Mutations in a helical minibinder against ribosome-binding factor A

The target is ribosome-binding factor A from Clostridia, a bacterial protein that helps the small ribosomal subunit mature.

Target sequence: MASHRESRIDEEVKRELGALLRELKDPRISGLTSVVAVNVTKDLRFAKAYISVMGSDEQKAATIEGIRSAAGFIRKEIGHRLNLRHTPEFSFVLDSSIEHGAHISEIIDSITKPKAD

The site spans the target's strands and neighbouring loops around L32, V36, S52 and M54, a loop carrying D95 and I98, and a helix presenting I104, I107, I108 and I111. The binder has 74 residues and meets this surface with two helices.

Starting binder sequence: HEEEEEEAERKAKARRYIKKAKKYLKTAREKYRKHARKAEEHGDEEARHQAEQLEKLINYLENKLEFYQRVLAQ

The predicted pose of the binder on its target:
């Protein structure tokens, strides 16, 4: 029950952030960009957004820099669109887990292996 | 023509990543069903936690798959 509420805010922010990023006109931001996950802290103070970019390493870096430079505008717009009393502070990171080979397999194994403790 | 070569390379990479994402989804979904069944049948708290983590991973993989599919559609 509690995790469903947390999932709901993550998904709502992800959706609105995706729409907002497509509206930005910063030339550094690649048109082949997507928000693939958002994790909002339980106290709603911070949100981490995972960004996928299809392109060169230079295009990926430029896209992240463009998004980060708009972080204040993004925070304001997300708070307005979702009617949030307090809007989380966003951090933006590139997601390349699929592109980096076996990382996802290691995550699955880590989740499903018995823990020592 | 440089744009056409870049587009073809992007789409080729997207196809490879789609294949990887589908493979990981198949594995994650199989393991999710196993742990969710254990949690339901035996009240296994650890299995429930593992299923919740797998559900988040499945959602991530589904979003990545959709992203790469959109790259192909352009």
């Amino acid at each position: 029950m509690a995790s469903h509420r947390e999932s709901r805010i993550d998904e709502e922010v992800k959706r609105e952030l995706g729409a907002l990023l497509r509206e930005l006109k910063d030339p550094r931001i690649s048109g082949l960009t997507s928000v693939v996950a958002v994790n909002v802290t339980k106290d709603l103070r911070f949100a981490k957004a995972y960004i996928s970019v299809m392109g060169s390493d230079e295009q990926k870096a430029a896209t992240i820099e463009g998004i980060r430079s708009a972080a204040g505008f993004i925070r304001k717009e997300i708070g307005h669109r979702l009617n949030l009393r307090h809007t989380p502070e966003f951090s933006f990171v590139l997601d390349s887990s699929i592109e980096h080979g076996a990382h996802i397999s290691e995550i699955i194994d880590s989740i499903t292996k018995p823990k020592a403790d | 023509h440089e744009e056409e070569e870049e587009e073809a390379e992007r789409k080729a990479k997207a196809r490879r990543y789609i294949k990887k994402a589908k493979k990981y989804l198949k594995t994650a979904r199989e393991k999710y069903r196993k742990h969710a069944r254990k949690a339901e049948e035996h009240g296994d708290e650890e299995a429930r936690h593992q299923a919740e983590q797998l559900e988040k991973l499945i959602n991530y993989l589904e979003n990545k798959l959709e992203f790469y599919q959109r790259v192909l559609a352009q």

All structures and effects described here are a model's predictions, plausible but not confirmed by measurement. Each candidate mutates the running best, initially the starting binder, and is compared with it.

1. L57S and K64Y alter the binder's second helix. L57 rests against target I107 and I108, while K64 contacts target V36 and I98, hydrogen-bonds to S52 and forms a salt bridge with D95. The variant is predicted to bind far worse and is dropped. The model cannot place it reliably; losing a hydrophobic contact, a charge pair or both may be responsible.

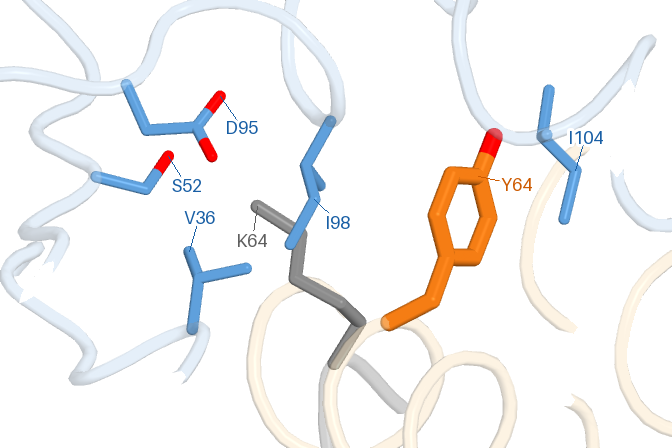
Binder K64Y near target V36, S52, D95 and I98, with the old side chain gray, the new one orange and target residues blue. The close-ups each come from a single predicted structure, whose polar contacts are dashed; the discussion ignores those that don't recur across predictions.

2. E46R reverses the charge of a second-helix residue that only grazes target K115. Think of it as a predicted upgrade to binding, which makes this the running best. R46 hydrogen-bonds to the backbone of target K113 and lies against K115. Arginine's reach probably helps, as may removing an acid from this spot.

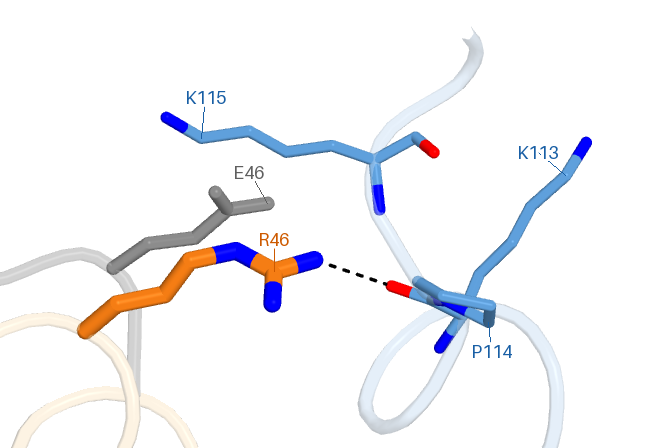
Binder E46R beside target K113, P114 and K115.

3. Q53W replaces a second-helix glutamine that contacts target I111. Once it is in the sequence, affinity is expected to be lower, so Q53 stays. Tryptophan still contacts the same isoleucine, and the contacts do not explain the decline.

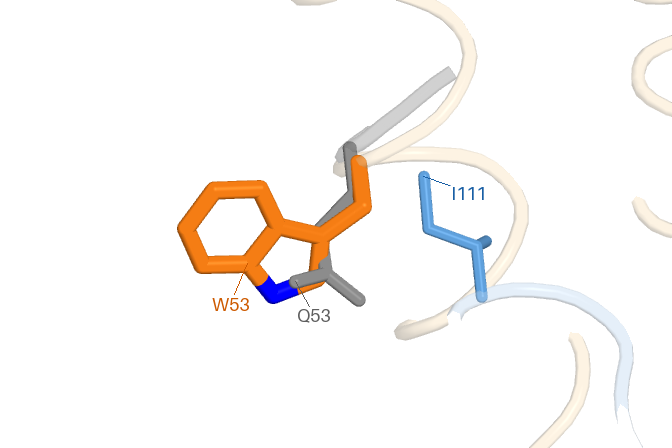
Binder Q53W beside target I111.

4. Q53H and L61Q change second-helix residues that touch target I111 and I104, respectively. The variant binds far worse in the model and is discarded. No dependable bound arrangement emerges. A polar glutamine may suit target I104 poorly, but its effect cannot be separated from the histidine's.

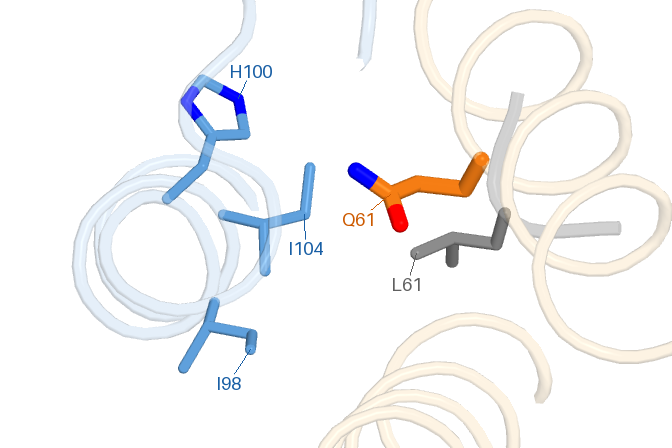
Binder L61Q with target I98, H100 and I104.

5. Q50D changes a second-helix glutamine that lies against target I111 and hydrogen-bonds to its backbone. It amounts to a predicted downgrade in binding and is not kept. The new contacts are uncertain, but aspartate is shorter and lacks glutamine's hydrogen-bond donor, so it probably cannot preserve the backbone bond.

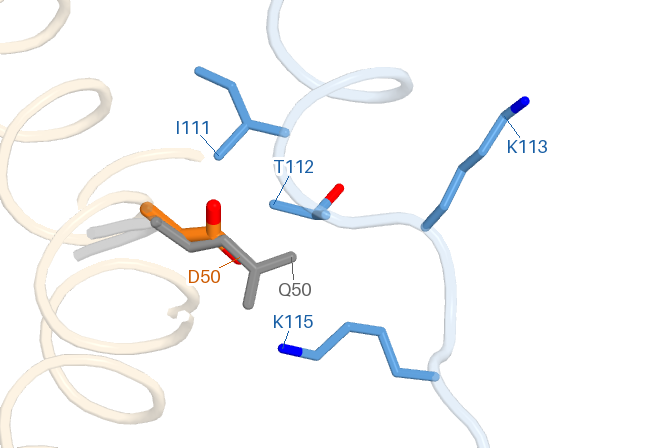
Binder Q50D near target I111, T112, K113 and K115.

6. Y68S replaces a second-helix tyrosine that contacts target M54 and I98 and hydrogen-bonds to E99. With serine in place, computed affinity is far lower, and Y68 is retained. The complex is not reliably modelled. Serine is probably too small to cover the two hydrophobic side chains or reach the glutamate.

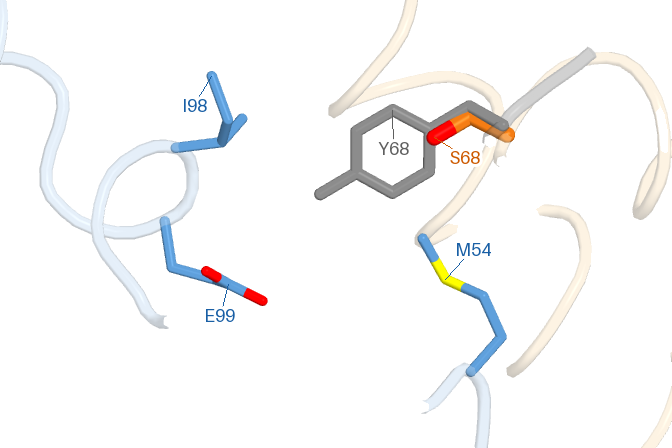
Binder Y68S with target M54, I98 and E99.

7. A28W enlarges a first-helix residue that just reaches target I108, and R46K replaces the arginine that engages target K113 and K115. The variant is predicted to bind far worse, leaving the running best unchanged. Its position on the target is unresolved. Tryptophan may crowd the target helix, or lysine may fail to reproduce arginine's backbone bond.

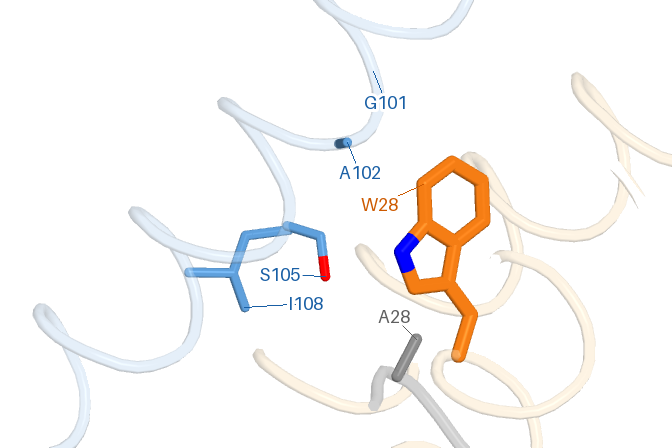
Binder A28W facing target G101, A102, S105 and I108.

8. K13Q and Y17K lie in the first helix, where K13 brushes target M54 and Y17 contacts target M54, I98 and E99. The pair represents a large downgrade to predicted binding and is dropped. No trustworthy structure is available to explain it. A new charge near the target's hydrophobic residues is one possible cause, though neither mutation is tested alone.

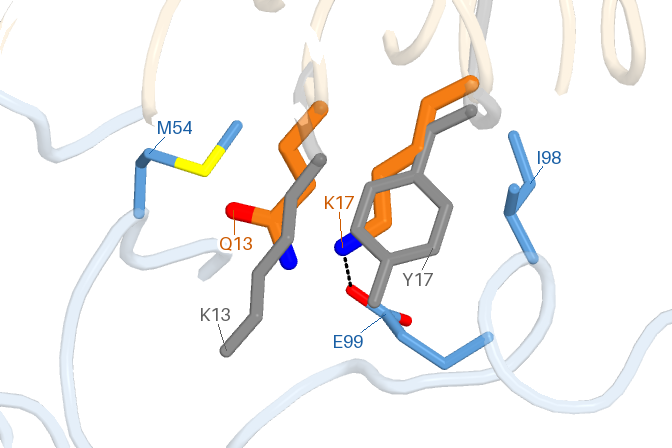
Binder Y17K and K13Q near target M54, I98 and E99.

9. K20T shortens a first-helix residue lying against target I98. Once threonine is present, affinity is predicted to fall, so K20 stays. The contact persists and offers no explanation, although threonine's weaker preference for helices could contribute.

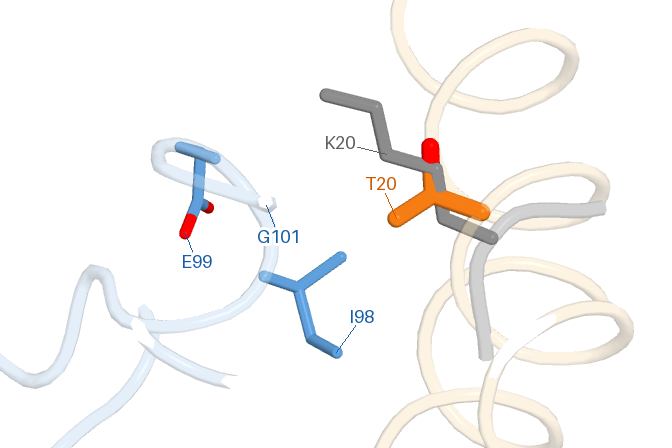
Binder K20T with target I98, E99 and G101.

10. Q53A and R70M alter the second helix, where Q53 contacts target I111 and R70 skims target S34. The variant is predicted to bind better and becomes the running best. A53 keeps the contact with target I111, and M70 now meets target L32. Binder Q74 also gains contact with that leucine, and binder N63 with target V36. Methionine plausibly suits the leucine better than a charged arginine does, but the gain belongs to the pair.

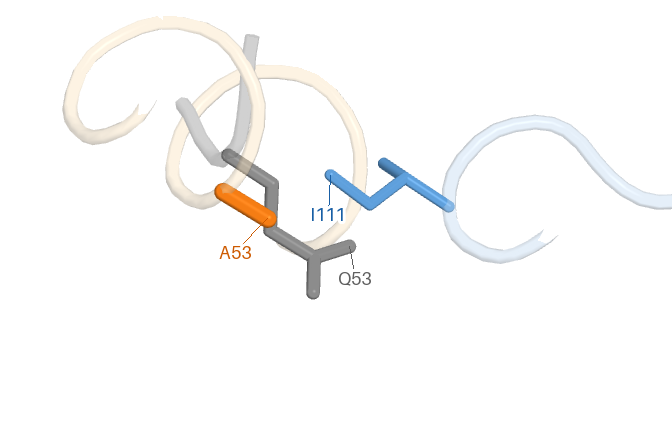
Binder Q53A beside target I111.

11. A53M and Y60V also fall in the second helix. A53 touches target I111, while Y60 lies against target V36 and D95 and hydrogen-bonds to the latter. Think of the pair as a large predicted downgrade to binding; it is not carried forward. M53 still touches target I111, but V60 loses the hydrogen bond and scarcely reaches target V36 and A37. This points to the missing tyrosine without excluding a cost from methionine.

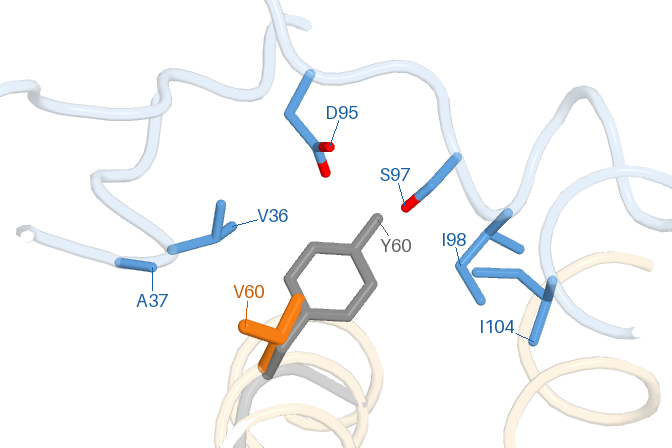
Binder Y60V near target V36, A37, D95 and S97.

12. A21V enlarges a first-helix alanine in marginal contact with target I98. Once valine is in the sequence, modelled affinity is higher, and this candidate becomes the running best. V21 settles against the isoleucine, probably filling a small hydrophobic gap. The gain comes despite lost contacts between binder Y17 and target M54, and between binder F67 and target L32.

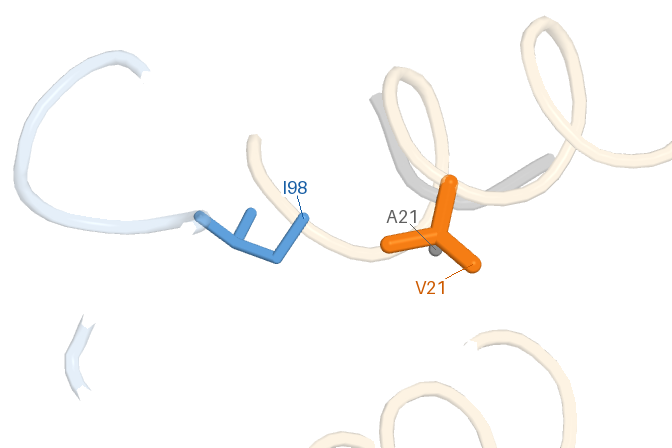
Binder A21V beside target I98.

13. K64R replaces the second-helix lysine that bonds with target S52 and D95 and contacts V36 and I98. The variant is predicted to bind far worse and is discarded. R64 keeps both hydrophobic contacts and hydrogen-bonds to target S34 and S52, but the D95 salt bridge disappears. Among other shifts, binder N63 loses its contact and backbone bond with target V36. Positive charge alone seems insufficient here, and the broader arginine head probably disturbs the polar network.

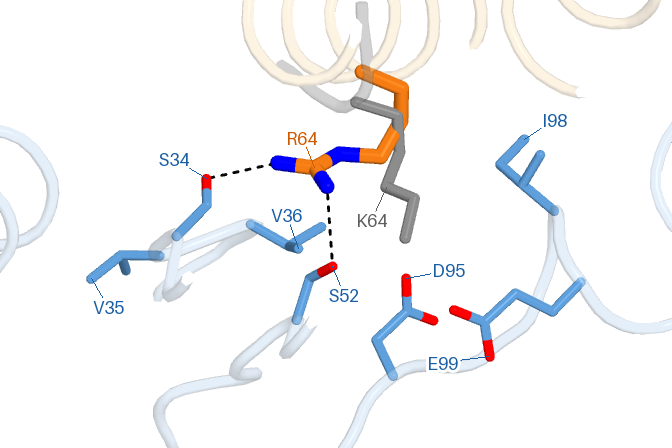
Binder K64R among target S34, V36, S52, D95 and I98.

14. R10N and Y17G shrink two first-helix residues: R10 contacts target L32 and M54, and Y17 contacts target I98 and E99. Together they are a predicted upgrade to binding, and both join the running best. N10 retains only target M54, and G17 hardly reaches target I98. Elsewhere, binder E6 gains a hydrogen bond to target Q59, and binder K13 and K20 gain contacts with target M54 and I98, respectively. Binder K64 and F67 lose their respective contacts with target V36 and T33. Less bulk may let the first helix settle differently, though neither mutation can be credited alone.

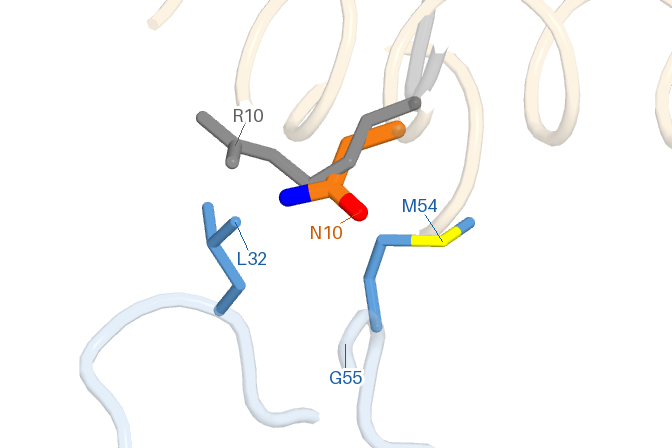
Binder R10N with target L32, M54 and G55.

15. K20R changes a first-helix contact with target I98, and E52Q neutralizes a second-helix residue with no lasting target contact. With both in place, expected affinity is about the same, and the running best stands. R20 keeps the contact, Q52 remains unengaged, and binder K56 gains a hydrogen bond to target N39 with no evident benefit. Either long basic side chain appears to serve at position 20.

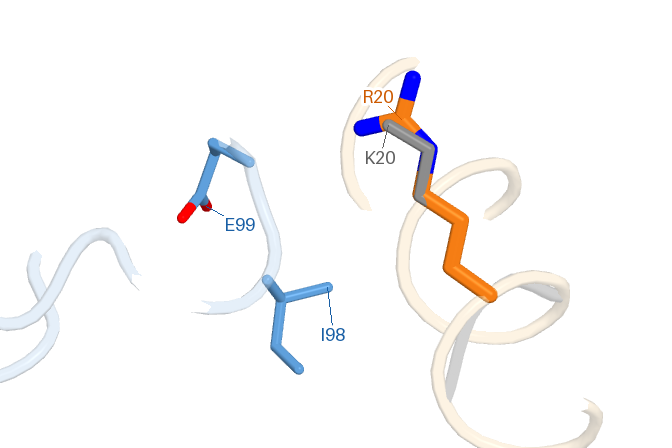
Binder K20R beside target I98 and E99.

16. L54V and E55R alter second-helix neighbours: L54 contacts target I111 and T112, and E55 lightly touches target H4. The variant is predicted to bind about as well and is not adopted. V54 retains only target I111, R55 has no stable partner, and binder Y24 loses its bond to the backbone of target G101. The contacts do not explain why these losses are tolerated.

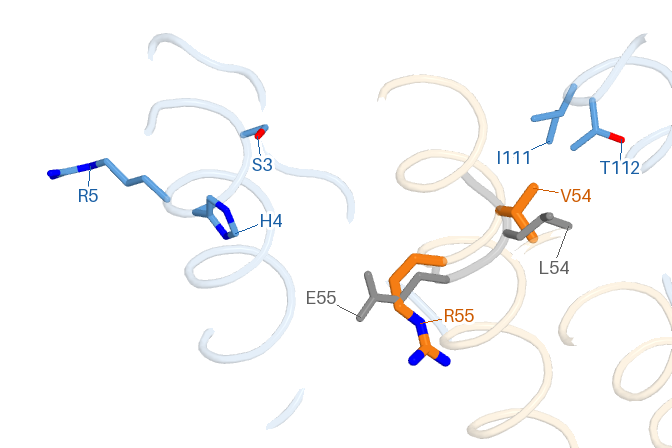
Binder L54V and E55R with target H4, I111 and T112.

The overall best design is candidate 14, which carries R10N, Y17G, A21V, E46R, Q53A and R70M. It is predicted to bind far better than the starting binder, and its interface is modelled with confidence.

Final binder sequence: HEEEEEEAENKAKARRGIKKVKKYLKTAREKYRKHARKAEEHGDERARHQAEALEKLINYLENKLEFYQMVLAQ

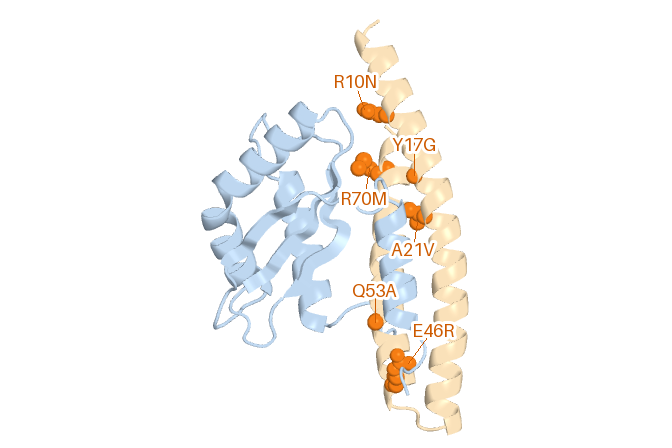
The whole final complex, with the target pale blue, the binder pale orange and side chains that differ from the start as orange spheres.

Against the target's strands and adjacent loops, the predictions favor a lysine at binder position 64, bonded to target S52 and D95, and a tyrosine at 68, spanning target M54, I98 and E99. Single mutations support both, while the case for binder Y60 rests on a paired change. Binder N63 and F67 also engage the strands but are never varied. A compact hydrophobic valine at binder 21 suits target I98, and methionine at binder 70 plausibly suits target L32.

Along the target's isoleucine-rich helix and the loop beyond it, the predictions favor long hydrogen-bond donors that reach the backbone, namely binder Q50 and R46. They probably also favor the leucines at binder 57 and 61 and accommodate small residues at 10, 17 and 53, although this evidence comes from paired mutations. In the binder, they argue against arginine at 64, serine at 68, aspartate at 50, tryptophan at 53 and threonine at 20 and, less certainly, against polar replacements for the leucines facing the target helix.